Researcher: The target is an AAA family ATPase from Stappiaceae, possibly just one domain of it: MLIIFSGLPGSGKTTIARALAREIRAVYLRIDTIEDILSDSPWVDVGEDMGPIGYNVAIAVALDNLAAGNLVITDSVNPIALSRQCYHQAARDADSRWLDVHITCSDTTEHRRRVEERRRTSPGKRLPNWARVQAREFHPWQVTPSCPFIELDTAALTQDACVAAILERLEALIPDDKIVQAND

The starting design is a 69-residue minibinder: MSEVERIIAEVAEKHGLDPDPELINREVTPDYTFLMLRFPALDGSIDRHRLGIDKTPRGIWAMYRRVRR

How does it sit?

Modeller: Its four-stranded sheet lies against target helices. Binder F34, M36 and M63 cover a patch around target L82 and C86, while binder R48, R50 and R65 form salt bridges with target D93. The structures and every effect on binding are computed predictions, not measurements.

Researcher: What does F34W/D54Q/Y64F do to the binder?

Modeller: Predicted affinity decreases. W34 reaches target C86 and Q89 but leaves A81, Q54 keeps the hydrogen bond to L82's backbone but not A81's, and F64 loses its backbone bond to N56. The binder's first strand also loses its bonds to Q85, suggesting the sheet sits less well.

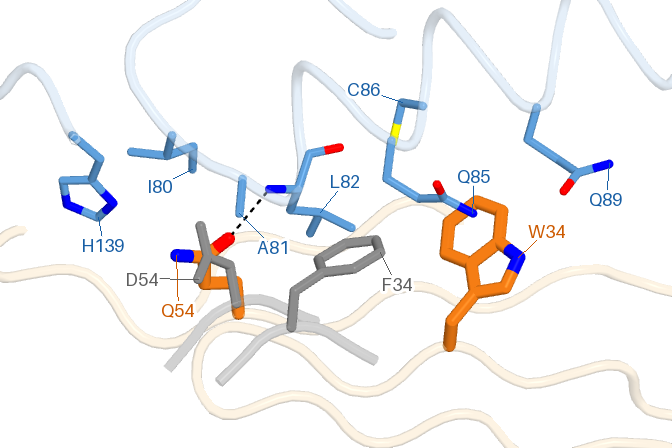
D54Q and F34W near target A81, L82 and Q85, with old side chains gray, new ones orange and target residues blue. Each close-up shows one of several predicted models, with close polar atoms joined by dashes; a bond that most other predictions lack is treated as absent in the text.

Researcher: And N25E/R68P?

Modeller: This is predicted to be beneficial and becomes the running best. The contacts don't explain why: E25 only grazes target Q85, where N25 made a hydrogen bond, and loop position 68 has no lasting contact before or after.

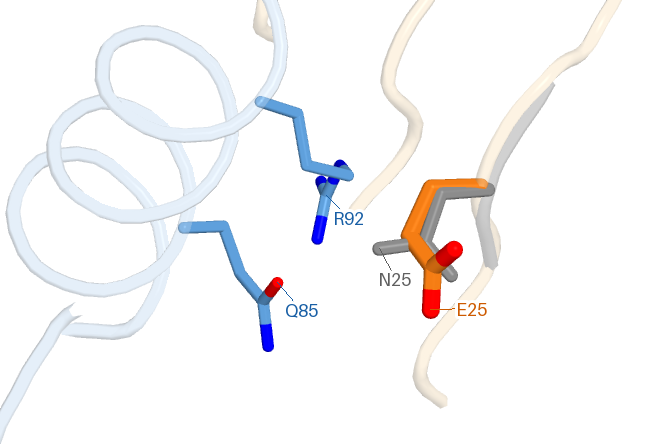
N25E near target Q85 and R92.

Researcher: With those carried forward, what about E25R/I53K/A62S?

Modeller: Predicted affinity falls sharply, and the binder cannot be placed reliably. The original residues hardly touched the target. Making strand positions 53 and 62 more polar might unsettle the binder's own fold.

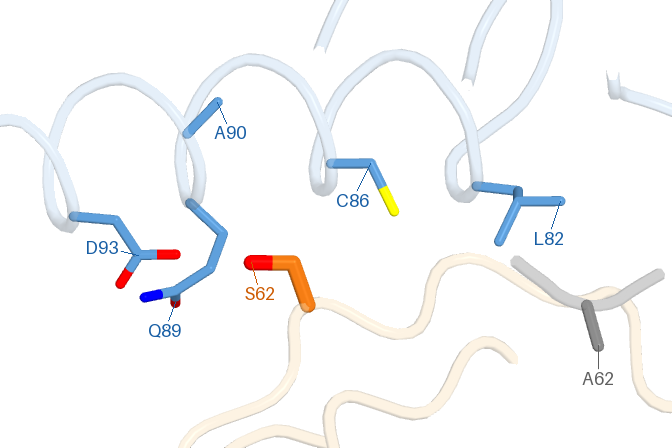
A62S, overlaid on the earlier pose, with target L82 and C86.

Researcher: How does I24H/D31Y fare?

Modeller: It is predicted to be very damaging, leaving the placement uncertain. I24 only brushed target Q89, and D31 rested against H139. Tyrosine may be too bulky for that loop, though histidine could equally disturb the strand.

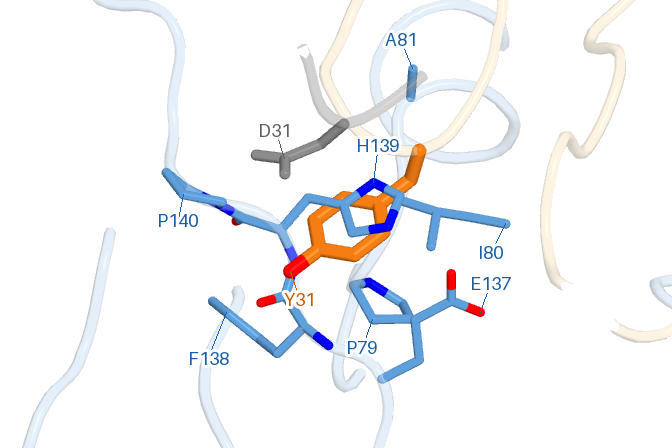
D31Y, overlaid on the earlier pose, near target A81 and H139.

Researcher: What happens with K14R/R50S/M63F?

Modeller: Predicted affinity drops steeply, and no dependable pose emerges. K14 lay outside the interface, but R50 paired with target D93, and M63 nestled among P52, Y55, N56, L82 and C86. A rigid ring may fit there less easily than flexible methionine, though neither change is isolated.

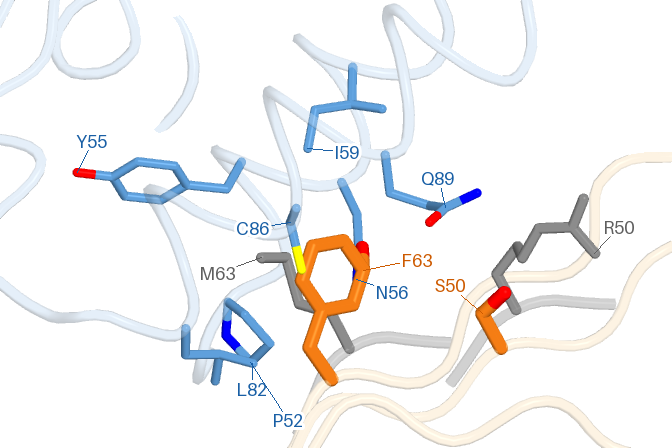
M63F and R50S with target P52, Y55, L82 and Q89.

Researcher: And R50Y/D54F/M63N?

Modeller: That is predicted to be highly deleterious, with no trustworthy arrangement. It removes the side chains that bonded to target D93 and to the A81 and L82 backbone, and offers polar asparagine to a largely nonpolar pocket. Any of these could contribute.

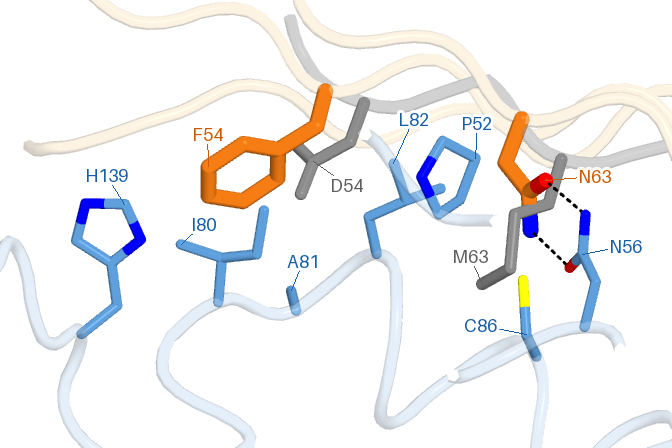
M63N and D54F with target P52, A81 and L82.

Researcher: What about R48K/D54G/Y64M?

Modeller: Predicted affinity decreases greatly. The binder shifts: K48 lacks arginine's hydrogen bond to target D93's backbone, G54 has no side chain to bond with A81 and L82, and M64 loses the backbone link to N56. Keeping the charge at 48 does not preserve its contact here.

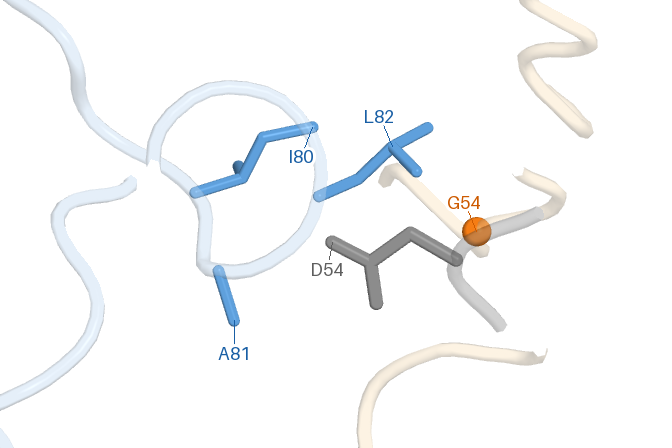
D54G beside target I80, A81 and L82.

Researcher: How about Y32K/F34A/R58E?

Modeller: The trial is predicted to be very harmful, and its binding position is unclear. The rings at 32 and 34 together covered target A81, L82, Q85 and H139, so nonpolar cover is probably lost. R58 lay against E137, which glutamate could repel.

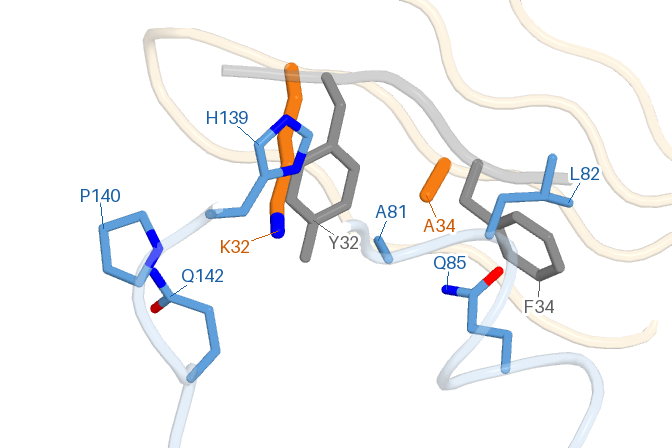
Y32K and F34A with target A81, L82, Q85 and H139.

Researcher: And F34V/R50K/V67R?

Modeller: There is a large fall in predicted affinity, with no convincing pose. Valine offers less surface than the ring that lay on target L82. R50 and V67 both contacted D93, and placing positive residues at both positions does not save this combination.

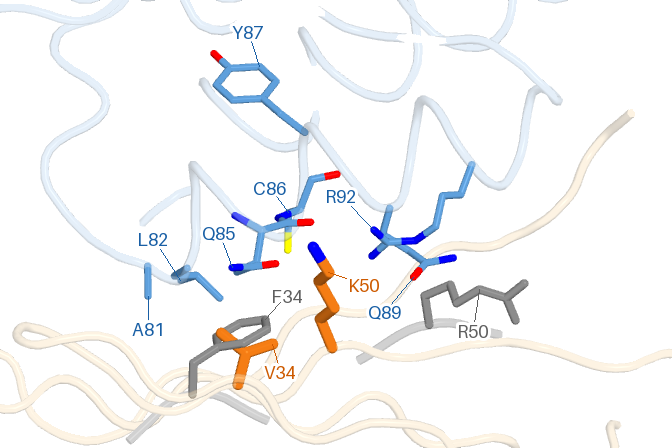
F34V and R50K, overlaid on the earlier pose, with target L82, Q85 and Q89.

Researcher: What does E27R/D31S/R65G give?

Modeller: It is predicted to be severely damaging, and the docking is uncertain. E27 bonded to target Q85, and D31 touched H139. R65 lay across I59, L63 and A90 while pairing with D93; glycine can do neither job and tends to weaken strands.

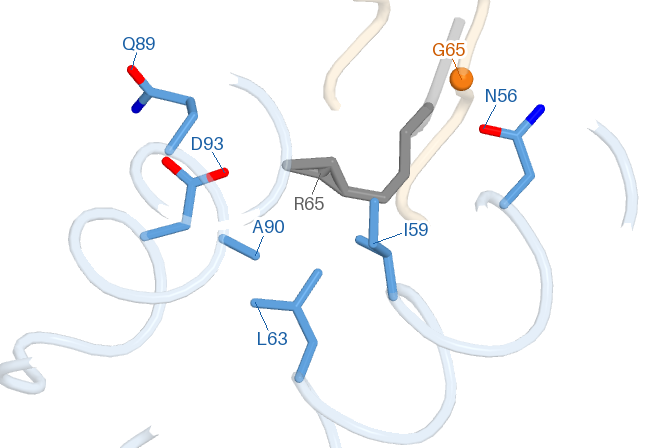
R65G with target I59, L63, A90 and D93.

Researcher: What about R50S/I60P/R65W?

Modeller: Predicted affinity increases, making this the running best. W65 keeps arginine's contacts with target I59, L63 and A90 and adds C86 and Q89. Both W65 and S50 hydrogen-bond to D93 in place of salt bridges, while P60, like I60, makes no lasting contact. Binder R38 now pairs with D93 and R48 with D95, although D54 loses its backbone partners. Plausibly the indole fills the nonpolar surface better and serine makes room, but the credit is shared.

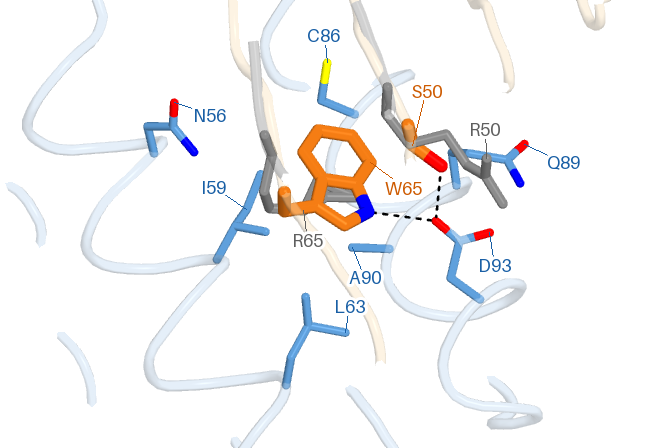
R65W and R50S with target I59, L63, C86 and D93.

Researcher: Building on that, how does V11I/F34I/M63F do?

Modeller: Predicted affinity is much lower. Position 11 stays outside the interface. I34 trades target A81 for Q89, and F63 gains S83 but loses N56 and I59. Binder M36 leaves C86 and R38 loses D93, suggesting that the sheet reseats.

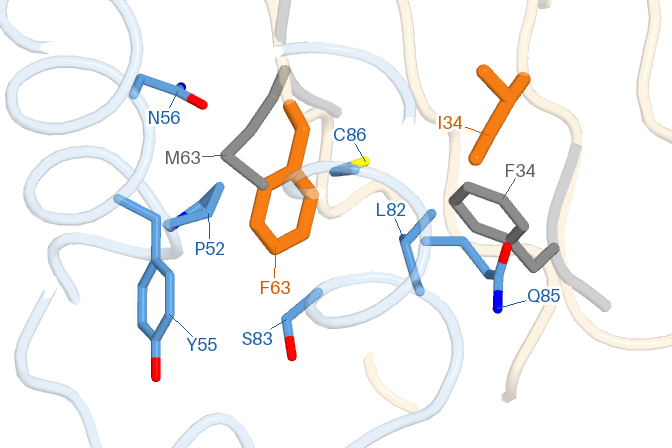
M63F and F34I with target Y55, L82, S83 and C86.

Researcher: And S50E/M63I?

Modeller: This is predicted to be harmful. E50 replaces a hydrogen bond with a negative charge beside target D93, which probably repels it. I63 keeps most of methionine's contacts but no longer reaches I59, and binder R48 loses its salt bridge to D95 while gaining one to D93.

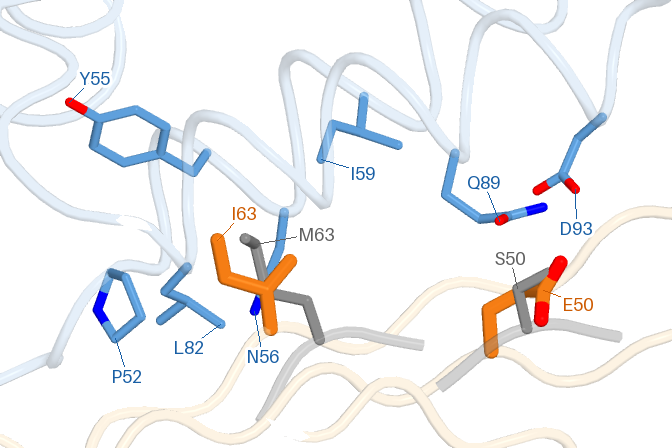
M63I and S50E with target I59, L82 and D93.

Researcher: What happens with E13R/M63F?

Modeller: Predicted affinity plunges, and no reliable placement remains. Helix residue E13 had no steady target contact, so suspicion falls on replacing M63 in its pocket, although the charge reversal could affect the fold.

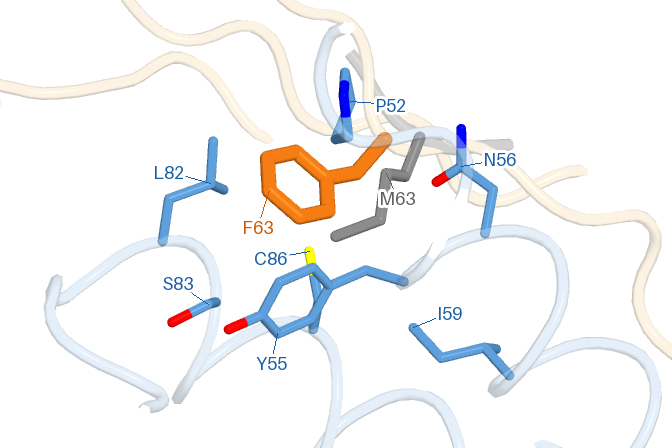
M63F among target P52, Y55, I59, L82 and C86.

Researcher: What about F34I/M63F?

Modeller: The pair is predicted to be strongly deleterious. I34 gives up target A81, F63 again exchanges N56 and I59 for S83, and binder R38 loses D93. So the earlier drop did not require V11I.

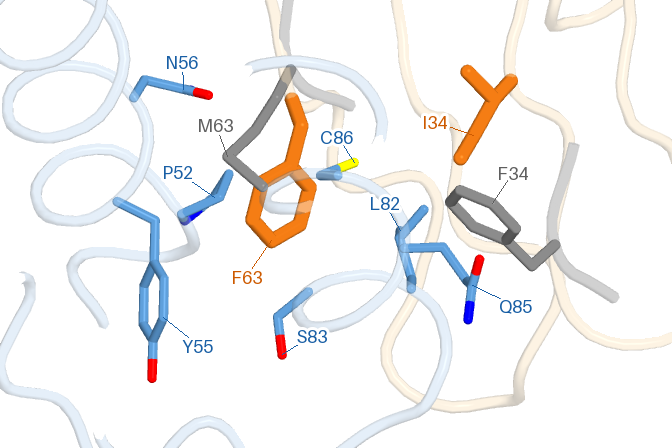
M63F and F34I with target P52, N56, L82 and Q85.

Researcher: And F34I/L42P/M63F?

Modeller: This is predicted to be neutral, so the running best stays. I34 touches only target Q85 and Q89, and F63 sits as before. L42P alone separates this from the previous trial, so it appears to offset the pair. Position 42 has no lasting target contact either way; proline may stiffen its loop, but the contacts don't explain the recovery.

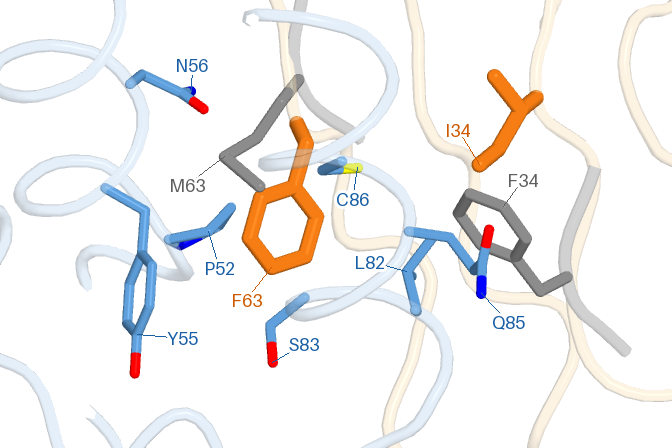
M63F and F34I with target Y55, S83, Q85 and C86.

Researcher: How does F34I/R48H/M63F fare?

Modeller: A large decrease in affinity is predicted. I34 leaves target C86, and F63 again misses N56 and I59. The shorter H48 barely reaches D93, whereas arginine bonded to the R92 and D93 backbone and paired with D95. Since the other two substitutions fare badly without it, histidine's share is unclear.

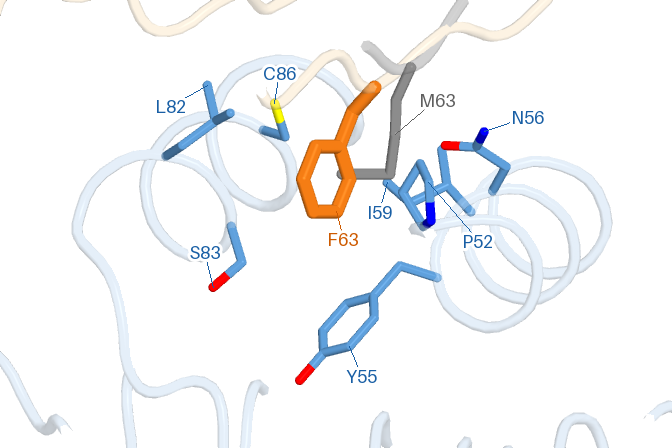
M63F with target P52, Y55, L82 and S83.

Researcher: What about R38F/R48N/R69M?

Modeller: It is predicted to be very damaging. R38 paired with target D93, and R48 and R69 with D95, but none of their uncharged replacements holds a contact. This acidic edge seems to want positive partners.

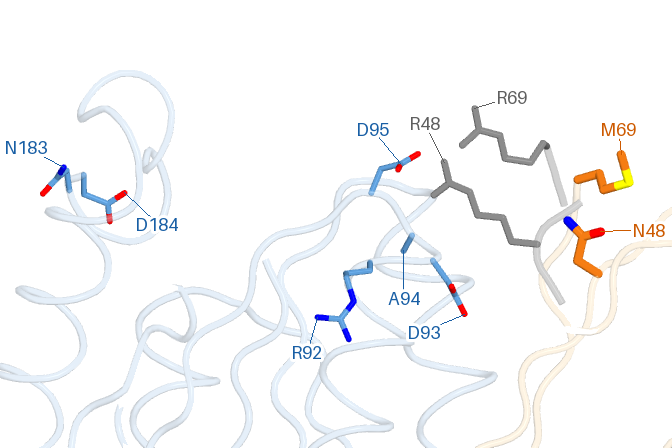
R48N and R69M near target R92, D93 and D95.

Researcher: Which design is best overall?

Modeller: The one carrying N25E/R50S/I60P/R65W/R68P. Its predicted affinity is far above the start's, and its interface is modelled with confidence: MSEVERIIAEVAEKHGLDPDPELIEREVTPDYTFLMLRFPALDGSIDRHSLGIDKTPRGPWAMYWRVPR

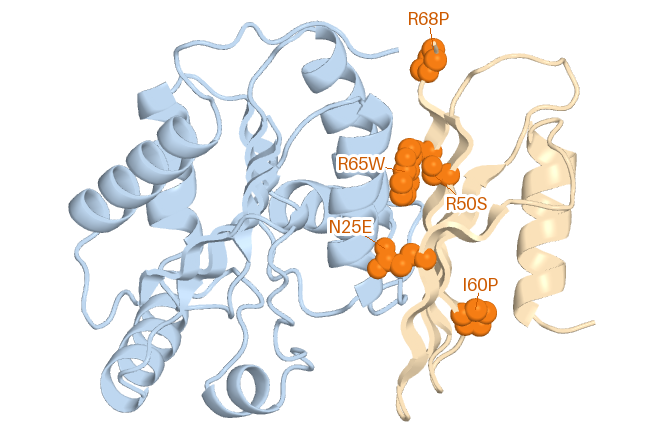
The final complex, target pale blue and binder pale orange, with side chains that differ from the start as orange spheres.

Researcher: So what does this target want from a binder?

Modeller: The predictions favor a sheet with a nonpolar center and a positive edge. In the center, binder Y32 and F34 lay rings over target A81 and its neighbors, M36 covers C86 and Q89, and flexible M63 fits between Y55, I59 and L82. Binder W61 rests on target P52, and Y64 bonds to N56 through its backbone. Position 65 suits tryptophan, which spans target I59, L63 and A90 and bonds to D93, alongside a small hydrogen-bonding serine at 50. Arginines at 38, 48 and 69 meet target D93 and D95.

The predictions argue against negative charge beside D93, removing those arginines, shrinking position 34 or replacing M63, although L42P offsets F34I/M63F. Because the substitutions come in groups, these preferences for individual positions remain inferences.